Nanobody substitutions against flagellar protein FlbD

The target was flagellar protein FlbD from Candidatus Desantisbacteria, possibly a single domain of it.

Target sequence: MVKVTRLNNSEFYINPHQIESIQATPDTIIALINGQKYIVKETVDELLGLIIKYRRTVAPTCLPPGNDVD

Starting nanobody (VHH), numbered sequentially along the chain: QVQLQESGGGLVMTGGSLRLSCAVSGRTSSPADFAWFRQAPGKEREFVSGMNDGLGDTYSADSVKDRFTISRDKTKNTVYLQMNSLKPEDTAVYYCAAIDVIYLRLPRNERKYAYWGQGTQVTVSS

Folding the sequences together gives this model.
Amino acid sequence: MVKVTRLNNSEFYINPHQIESIQATPDTIIALINGQKYIVKETVDELLGLIIKYRRTVAPTCLPPGNDVD
Amino acid sequence: QVQLQESGGGLVMTGGSLRLSCAVSGRTSSPADFAWFRQAPGKEREFVSGMNDGLGDTYSADSVKDRFTISRDKTKNTVYLQMNSLKPEDTAVYYCAAIDVIYLRLPRNERKYAYWGQGTQVTVSS
């Protein structure tokens, strides 16, 4: 789970696996796979950093290492 | 606003290698998704390989997996496609494409990509 902040300063958690896309116009919009959209205060770069951090804290066995089988 | 220009295509023998370049110009905006597509004569354009610049994920079609590698050089603002172990079936016009929305799962559908190069011909002879 990744914590994000709405424009009214309320916080909520998003499952990064449910995110479809991120864009800024100029506010940051998170679109989920189910069609829900959220406007958040975090920048695109901040969100990417949070998602990368999340990936490092969850078990790597949930993510195949591409085609590297060494 | 963003312009893409492919180069590096040409004639190569079966088993050979080529490195395609896609020069990105016109804008420096936030991270973007990049992909290579190809179109053989009489066929629909198909996804070859792509990358999410912000997350660093790369992805390739099964037909080119382990043979083609996408990469980016941010200092030269250039996207590359390294093509190894080329086969006659790889003969096509290769296109570089980009989108200014970050998809966490790289789109394979060409309709998602907003910016396209003019293409570069790759011909693999036996």

All structures and effects on binding came from computational prediction, and none was measured.

Step 1. One would expect the I102V+Y103N variant to bind more weakly than the starting design, which remained the template. In the binder's CDR3, I102 had made a backbone hydrogen bond with target strand residue I22 and packed against target helix residue L48, while Y103 lay over target E20 and S21. The variant could not be placed with confidence. Both new side chains were smaller, so lost packing was a plausible cause, though their effects could not be separated.

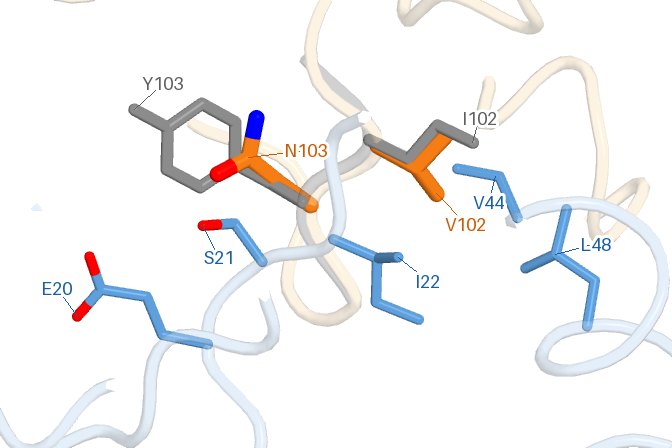
I102V+Y103N beside target E20, S21, I22, V44 and L48, with old side chains in gray, new ones in orange and target residues in blue. These views use one predicted model apiece and draw its polar contacts as dashes; the text follows the consensus of the predictions, so the two can differ.

Step 2. With L104F present, the binder's hold was predicted to stay about the same. In CDR3, L104 had packed against target I19, I22 and I51 and hydrogen-bonded backbone to backbone with target E20. Phenylalanine kept all this and also leaned on E20, but binder L55 lost target I52 and binder Y103 lost E20. Gains and losses may have cancelled, and the template was unchanged.

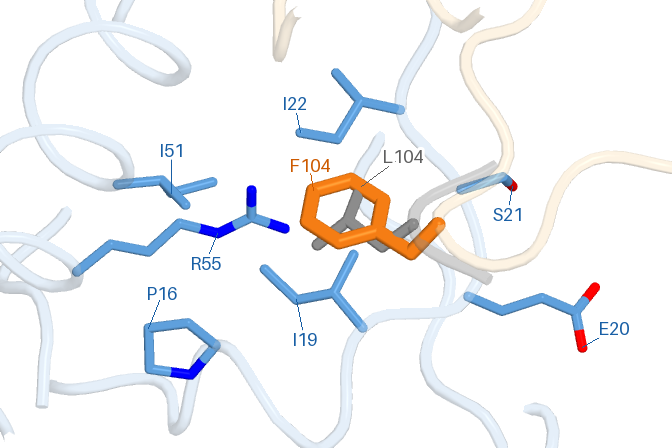
L104F with target P16, I19, E20, I22 and I51.

Step 3. In terms of binding, L104Y+L106I presumably made the binder superior to the template. Y104 kept the backbone bond to target E20 and the contact with I19, but exchanged target I22 and I51 for P16, H17 and R55. Further along CDR3, I106 grazed target G66, where leucine had made no lasting contact. Binder L55 lost target I52. Neither substitution could be credited alone, and both were carried forward.

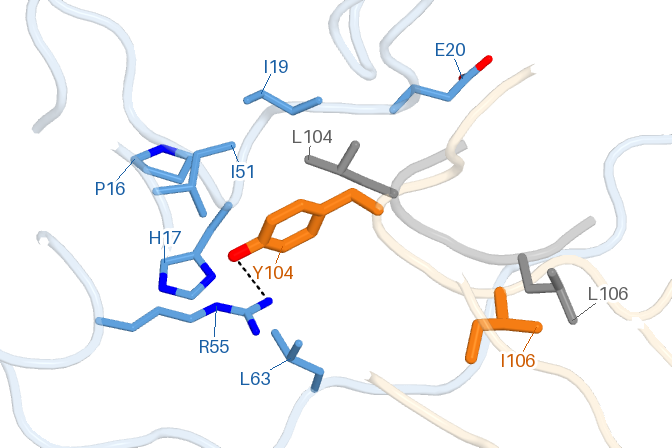
L104Y+L106I with target P16, H17, I19, E20 and R55.

Step 4. I102L, when placed in the template, left predicted binding about where it was. The backbone bond to target I22 survived, as might be expected of a contact that does not involve the side chain. Leucine no longer packed against target L48, and binder Y104 lost target H17, apparently at little cost. The template kept isoleucine.

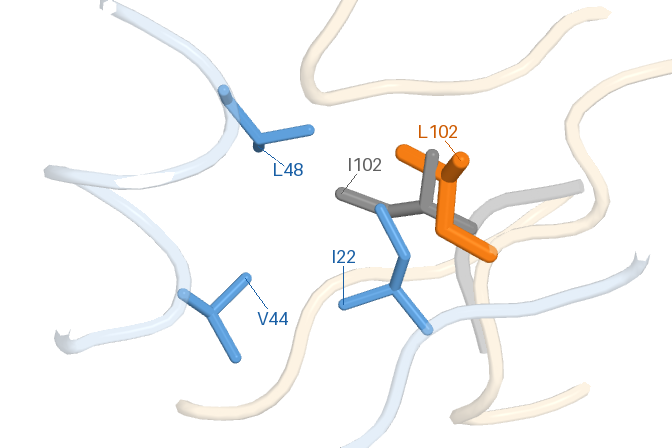
I102L with target I22, V44 and L48.

Step 5. Under K112R, modelled binding was essentially unaffected. This CDR3 lysine had made no lasting target contact, whereas arginine rested against D70, the last residue of the target chain, and formed a salt bridge with it. An ion pair at an exposed and probably mobile terminus may be worth little. The substitution was not kept.

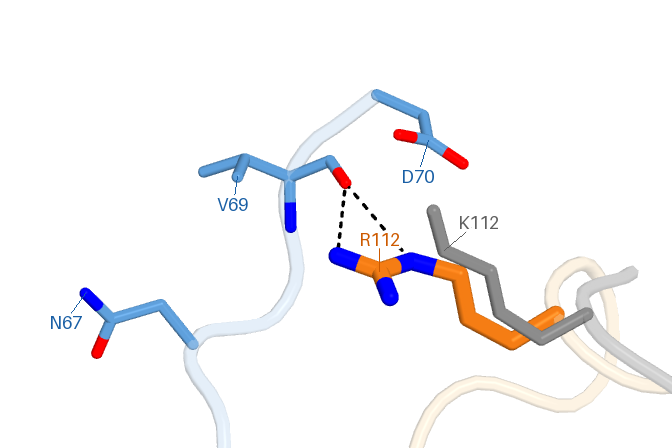
K112R with target N67, V69 and D70.

Step 6. The interaction made by the D100P+I106S variant was predicted to lose much of the template's strength. Binder D100 and I106 had only brushed target Q23 and G66, respectively, yet the variant had no reliable placement. Proline restricts the backbone and serine removes hydrophobic bulk, so either might have disturbed the shape of CDR3. The pair was dropped.

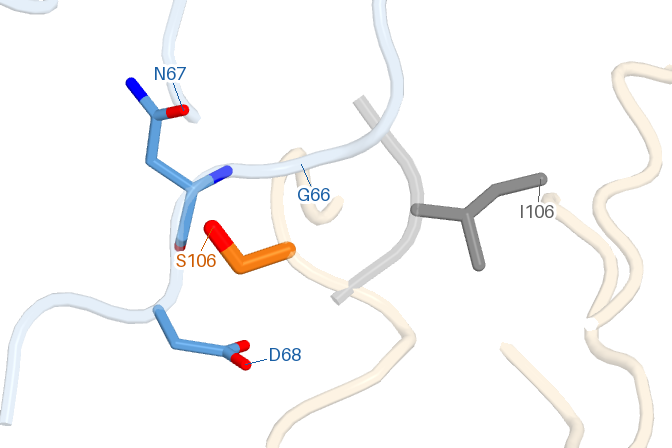
I106S, laid onto the earlier design's pose, with target G66, N67 and D68.

Step 7. One would expect Y59F+Y104H to bind far more weakly than the template, which stayed in place. Y59, in the binder's CDR2, had packed against target P65, and binder Y104 against target P16, H17, I19 and R55. No dependable complex emerged. The more polar histidine may have suited the surface around P16 and I19 poorly, but this step alone could not assign the loss.

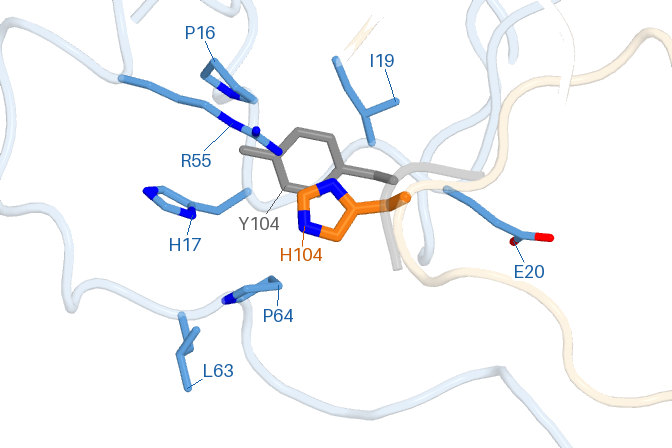
Y104H with target P16, H17, I19, E20 and R55.

Step 8. With L55V+Y59F present, the binder's hold was predicted to loosen greatly. In CDR2, L55 had rested on L48 and I51 of the target helix, and Y59 on target P65. Again the binding position was uncertain, and the pair was discarded. Valine is shorter and branches next to the backbone, so it may have been unable to reach the helix as leucine did.

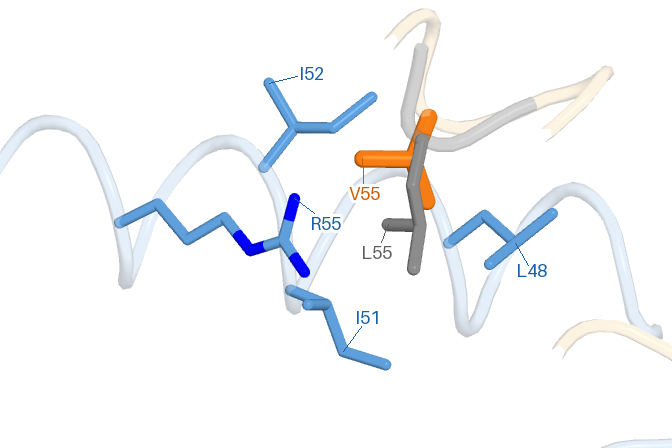
L55V with target L48, I51, I52 and R55.

Step 9. Y59F alone presumably left the binder on par with the template, and it was not adopted. Removing the hydroxyl ended the steady contact with target P65, which therefore seemed dispensable. This pointed to Y104H and L55V as the likely causes of the losses in steps 7 and 8, although each had been tried only alongside Y59F.

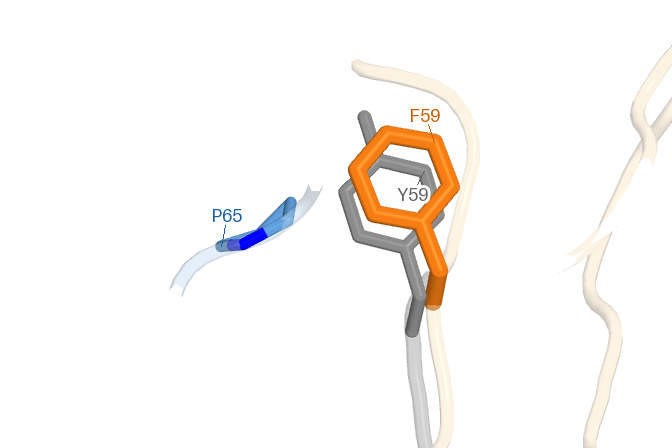
Y59F with target P65.

Step 10. Y59H+Y103W, when placed in the template, shifted predicted binding unfavorably and was not kept. H59 lost target P65, W103 covered target E20 and S21 just as tyrosine had, and binder L55 gained a contact with target R55. Since losing P65 had been harmless in step 9, these contacts did not explain the decline, which could have come from either substitution.

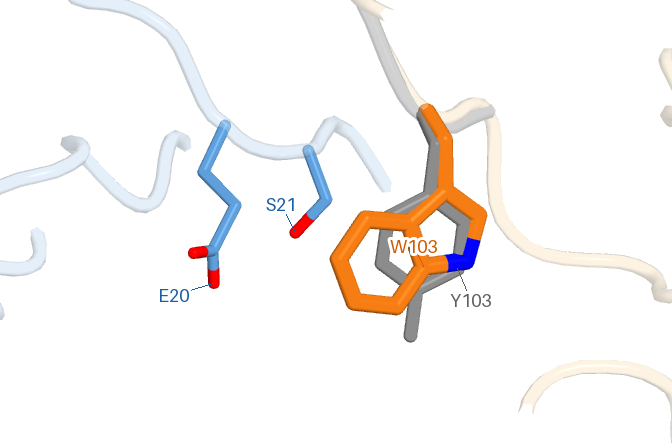
Y103W with target E20 and S21.

Step 11. Under L55W, computed binding was far worse, and the template kept leucine. Tryptophan extended the contact from target L48 and I51 to I52 and R55, and binder R105 picked up target P65. The broader contact did not help, perhaps because the large ring fitted awkwardly against the helix. Together with step 8, this suggested a narrow size preference at binder position 55.

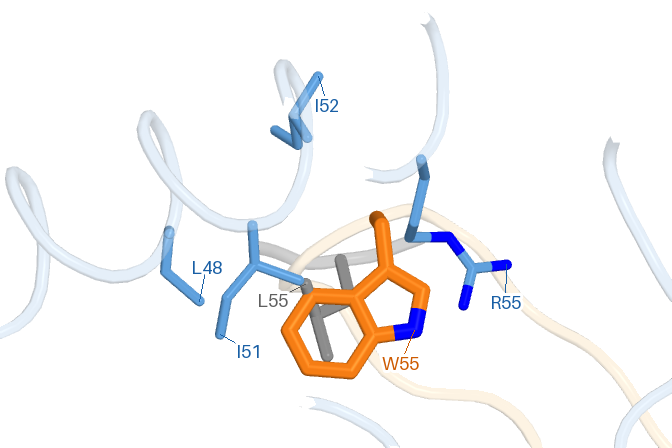
L55W with target L48, I51, I52 and R55.

Step 12. The interaction made by the S29F+P31A variant was predicted to gain strength over the template, and both CDR1 substitutions were carried forward. Neither serine nor phenylalanine at position 29 made lasting contact with the target. A31 packed against target V44 as proline had, and binder Y104 lost target H17. The contacts offered no explanation, though a change in the shape or flexibility of CDR1 was possible.

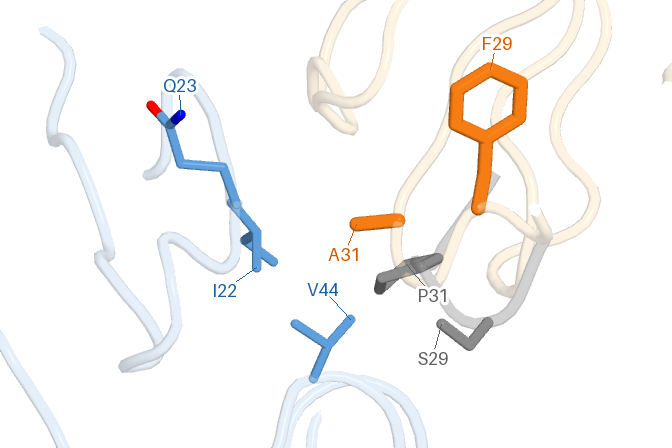
S29F+P31A with target I22, Q23 and V44.

Step 13. One would expect the Y104L variant to bind more tightly than the template, which it replaced. Tyrosine had packed against target P16 and I19 and hydrogen-bonded to target R55. With leucine restored, the binder shifted: L104 sat on target I19 and I22, still backbone-bonded to E20, and binder L55 regained target I52. Aliphatic packing seemed to suit this template, raising the possibility that L106I had supplied the gain in step 3.

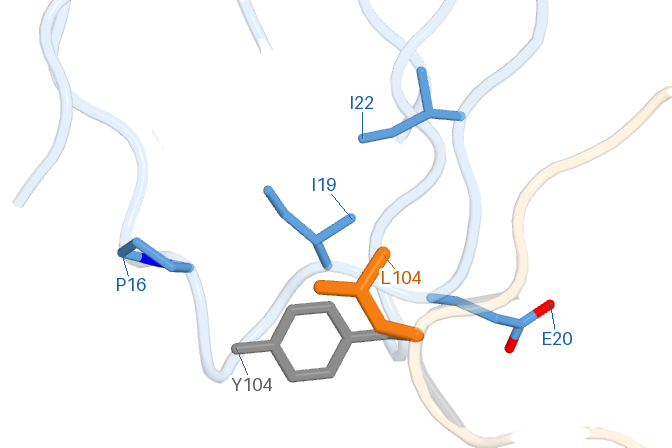
Y104L, with the old binder laid onto the new pose, beside target P16, I19, E20 and I22.

Step 14. With A31P present, the binder's hold was predicted to loosen, so alanine stayed. The restored proline touched target L48 as well as V44, the binder moved, and its Y103 gained target E20. Despite the added contacts, the rigid ring may have held CDR1 in a less suitable shape. This supported a role for P31A in step 12, while leaving that of S29F unknown.

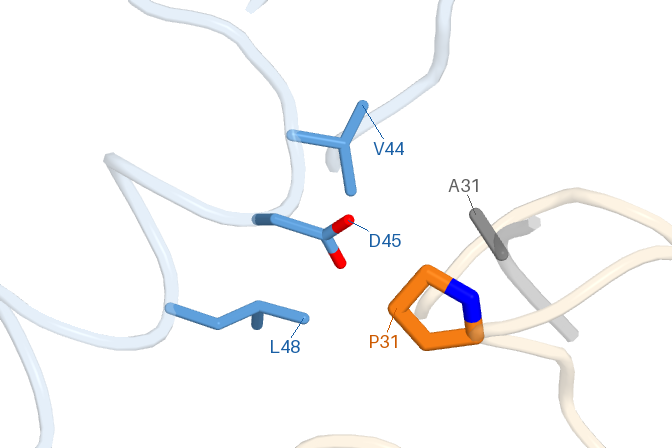
A31P, with the old binder laid onto the new pose, beside target V44, D45 and L48.

Step 15. I106N presumably made the binder far inferior to the template in binding, and it was rejected. I106 had no lasting target contact by this point. Asparagine skimmed target G66 and D68, the binder changed position, and its R105 met target I33. A hydrophobic residue at 106 may support the conformation of CDR3, which would also fit the result with serine in step 6.

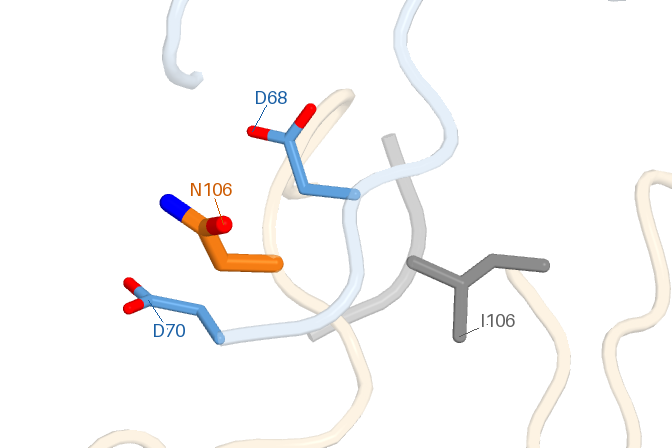
I106N, with the old binder laid onto the new pose, beside target D68 and D70.

Step 16. D53F+L104V, when placed in the template, shifted predicted binding sharply for the worse and was dropped. In CDR2, D53 had grazed target L48, while F53 made no steady contact. V104 kept target I19 and the backbone bond to E20 but lost I22, and the binding position changed. Valine may have been too short, or phenylalanine may have disturbed CDR2.

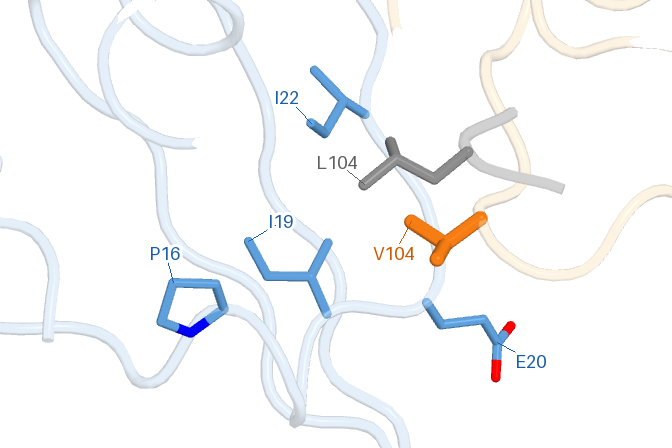
L104V with target P16, I19, E20 and I22.

Step 17. Under G54Y, modelled binding was much worse, so glycine stayed. This CDR2 residue had lightly touched target L48 and I52. Tyrosine packed against L48 and the binder shifted, its A31 losing target V44 and its L55 losing target I51, while its Y103 and L104 gained target E20 and I51, respectively. There was probably too little room for a ring so close to the helix.

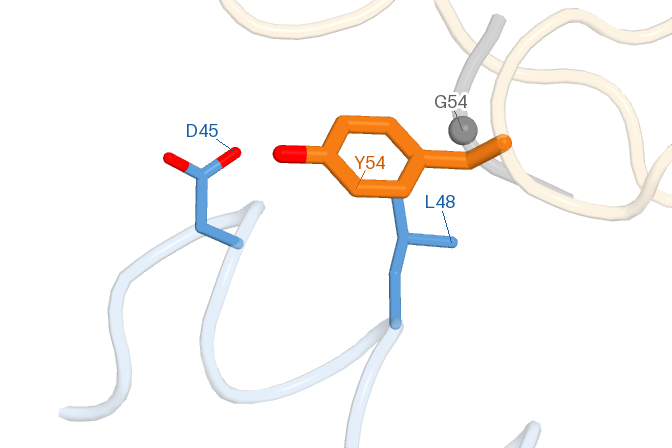
G54Y with target D45 and L48.

Step 18. The interaction made by the D57N variant was predicted to lose strength, and the template was retained. D57 in CDR2 had formed a salt bridge with target R55. Asparagine, similar in size but uncharged, made only glancing contact with it, and binder L55 lost target I51. The negative charge appeared to help hold CDR2 against the helix.

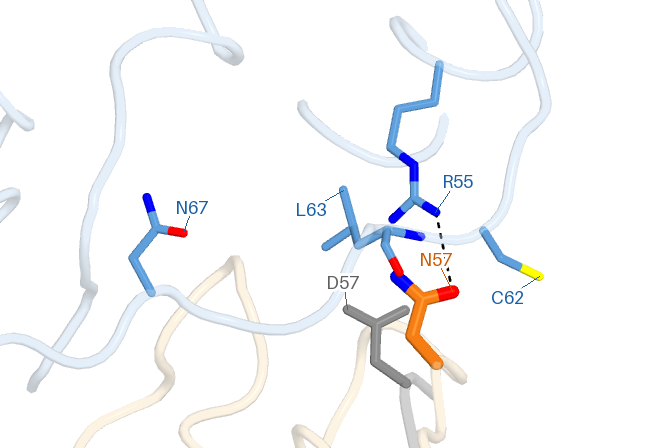
D57N with target R55, C62, L63 and N67.

Step 19. One would expect the I102L variant to bind more tightly than the template, and it was adopted. Like isoleucine, leucine made the backbone bond to target I22 and packed against target L48, so the contacts did not account for the gain. In step 4 the same substitution had lost L48 and been neutral. The intervening changes in CDR1 and at binder position 104 may have let it fit better.

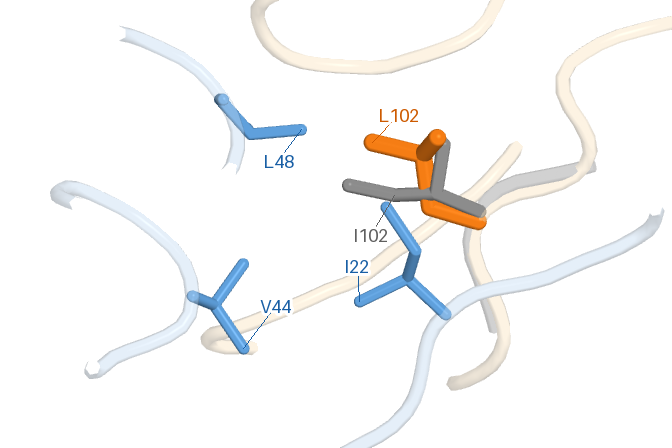
I102L with target I22, V44 and L48.

The design from step 19 was the best overall. It differed from the start by S29F+P31A+I102L+L106I and was predicted to bind far better, with a confidently modelled interface.

Final sequence: QVQLQESGGGLVMTGGSLRLSCAVSGRTFSAADFAWFRQAPGKEREFVSGMNDGLGDTYSADSVKDRFTISRDKTKNTVYLQMNSLKPEDTAVYYCAAIDVLYLRIPRNERKYAYWGQGTQVTVSS

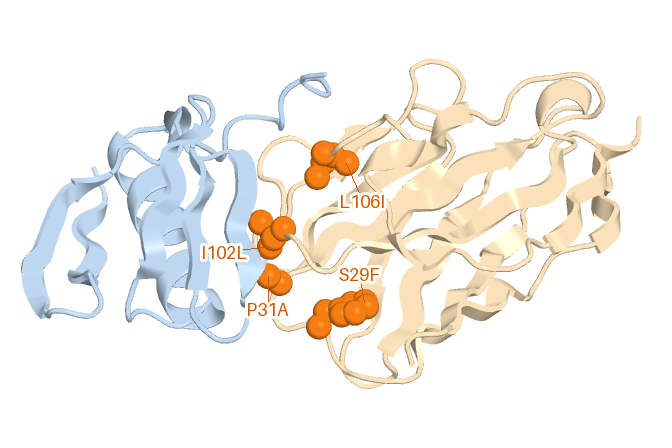
The final complex, with the target in pale blue, the binder in pale orange and side chains that differ from the start as orange spheres.

The predictions favored a binder whose CDR3 ran along the target's strand, with backbone hydrogen bonds from binder 102 to target I22 and from binder 104 to target E20. Leucine was ultimately preferred at both positions, packing against target L48 and I19, respectively, although aromatic residues at 104 had been tolerated earlier. Binder V101 and Y103 covered target Q23 and S21, and binder R108 hydrogen-bonded to the backbone of target D68. On the target's helix, the predictions favored leucine at binder 55 against L48, I51, I52 and R55, a negative charge at binder 57 to pair with R55, and alanine at binder 31 against V44. Binder 106 appeared to need a hydrophobic side chain despite making little contact.

The predictions argued against large rings at binder 54 or 55, proline at 31, asparagine at 57 or 106 and, less directly, valine at 55 or histidine at 104. Contacts with target P65 and D70 counted for little, and a close fit to the strand and helix seemed to matter more than touching additional residues.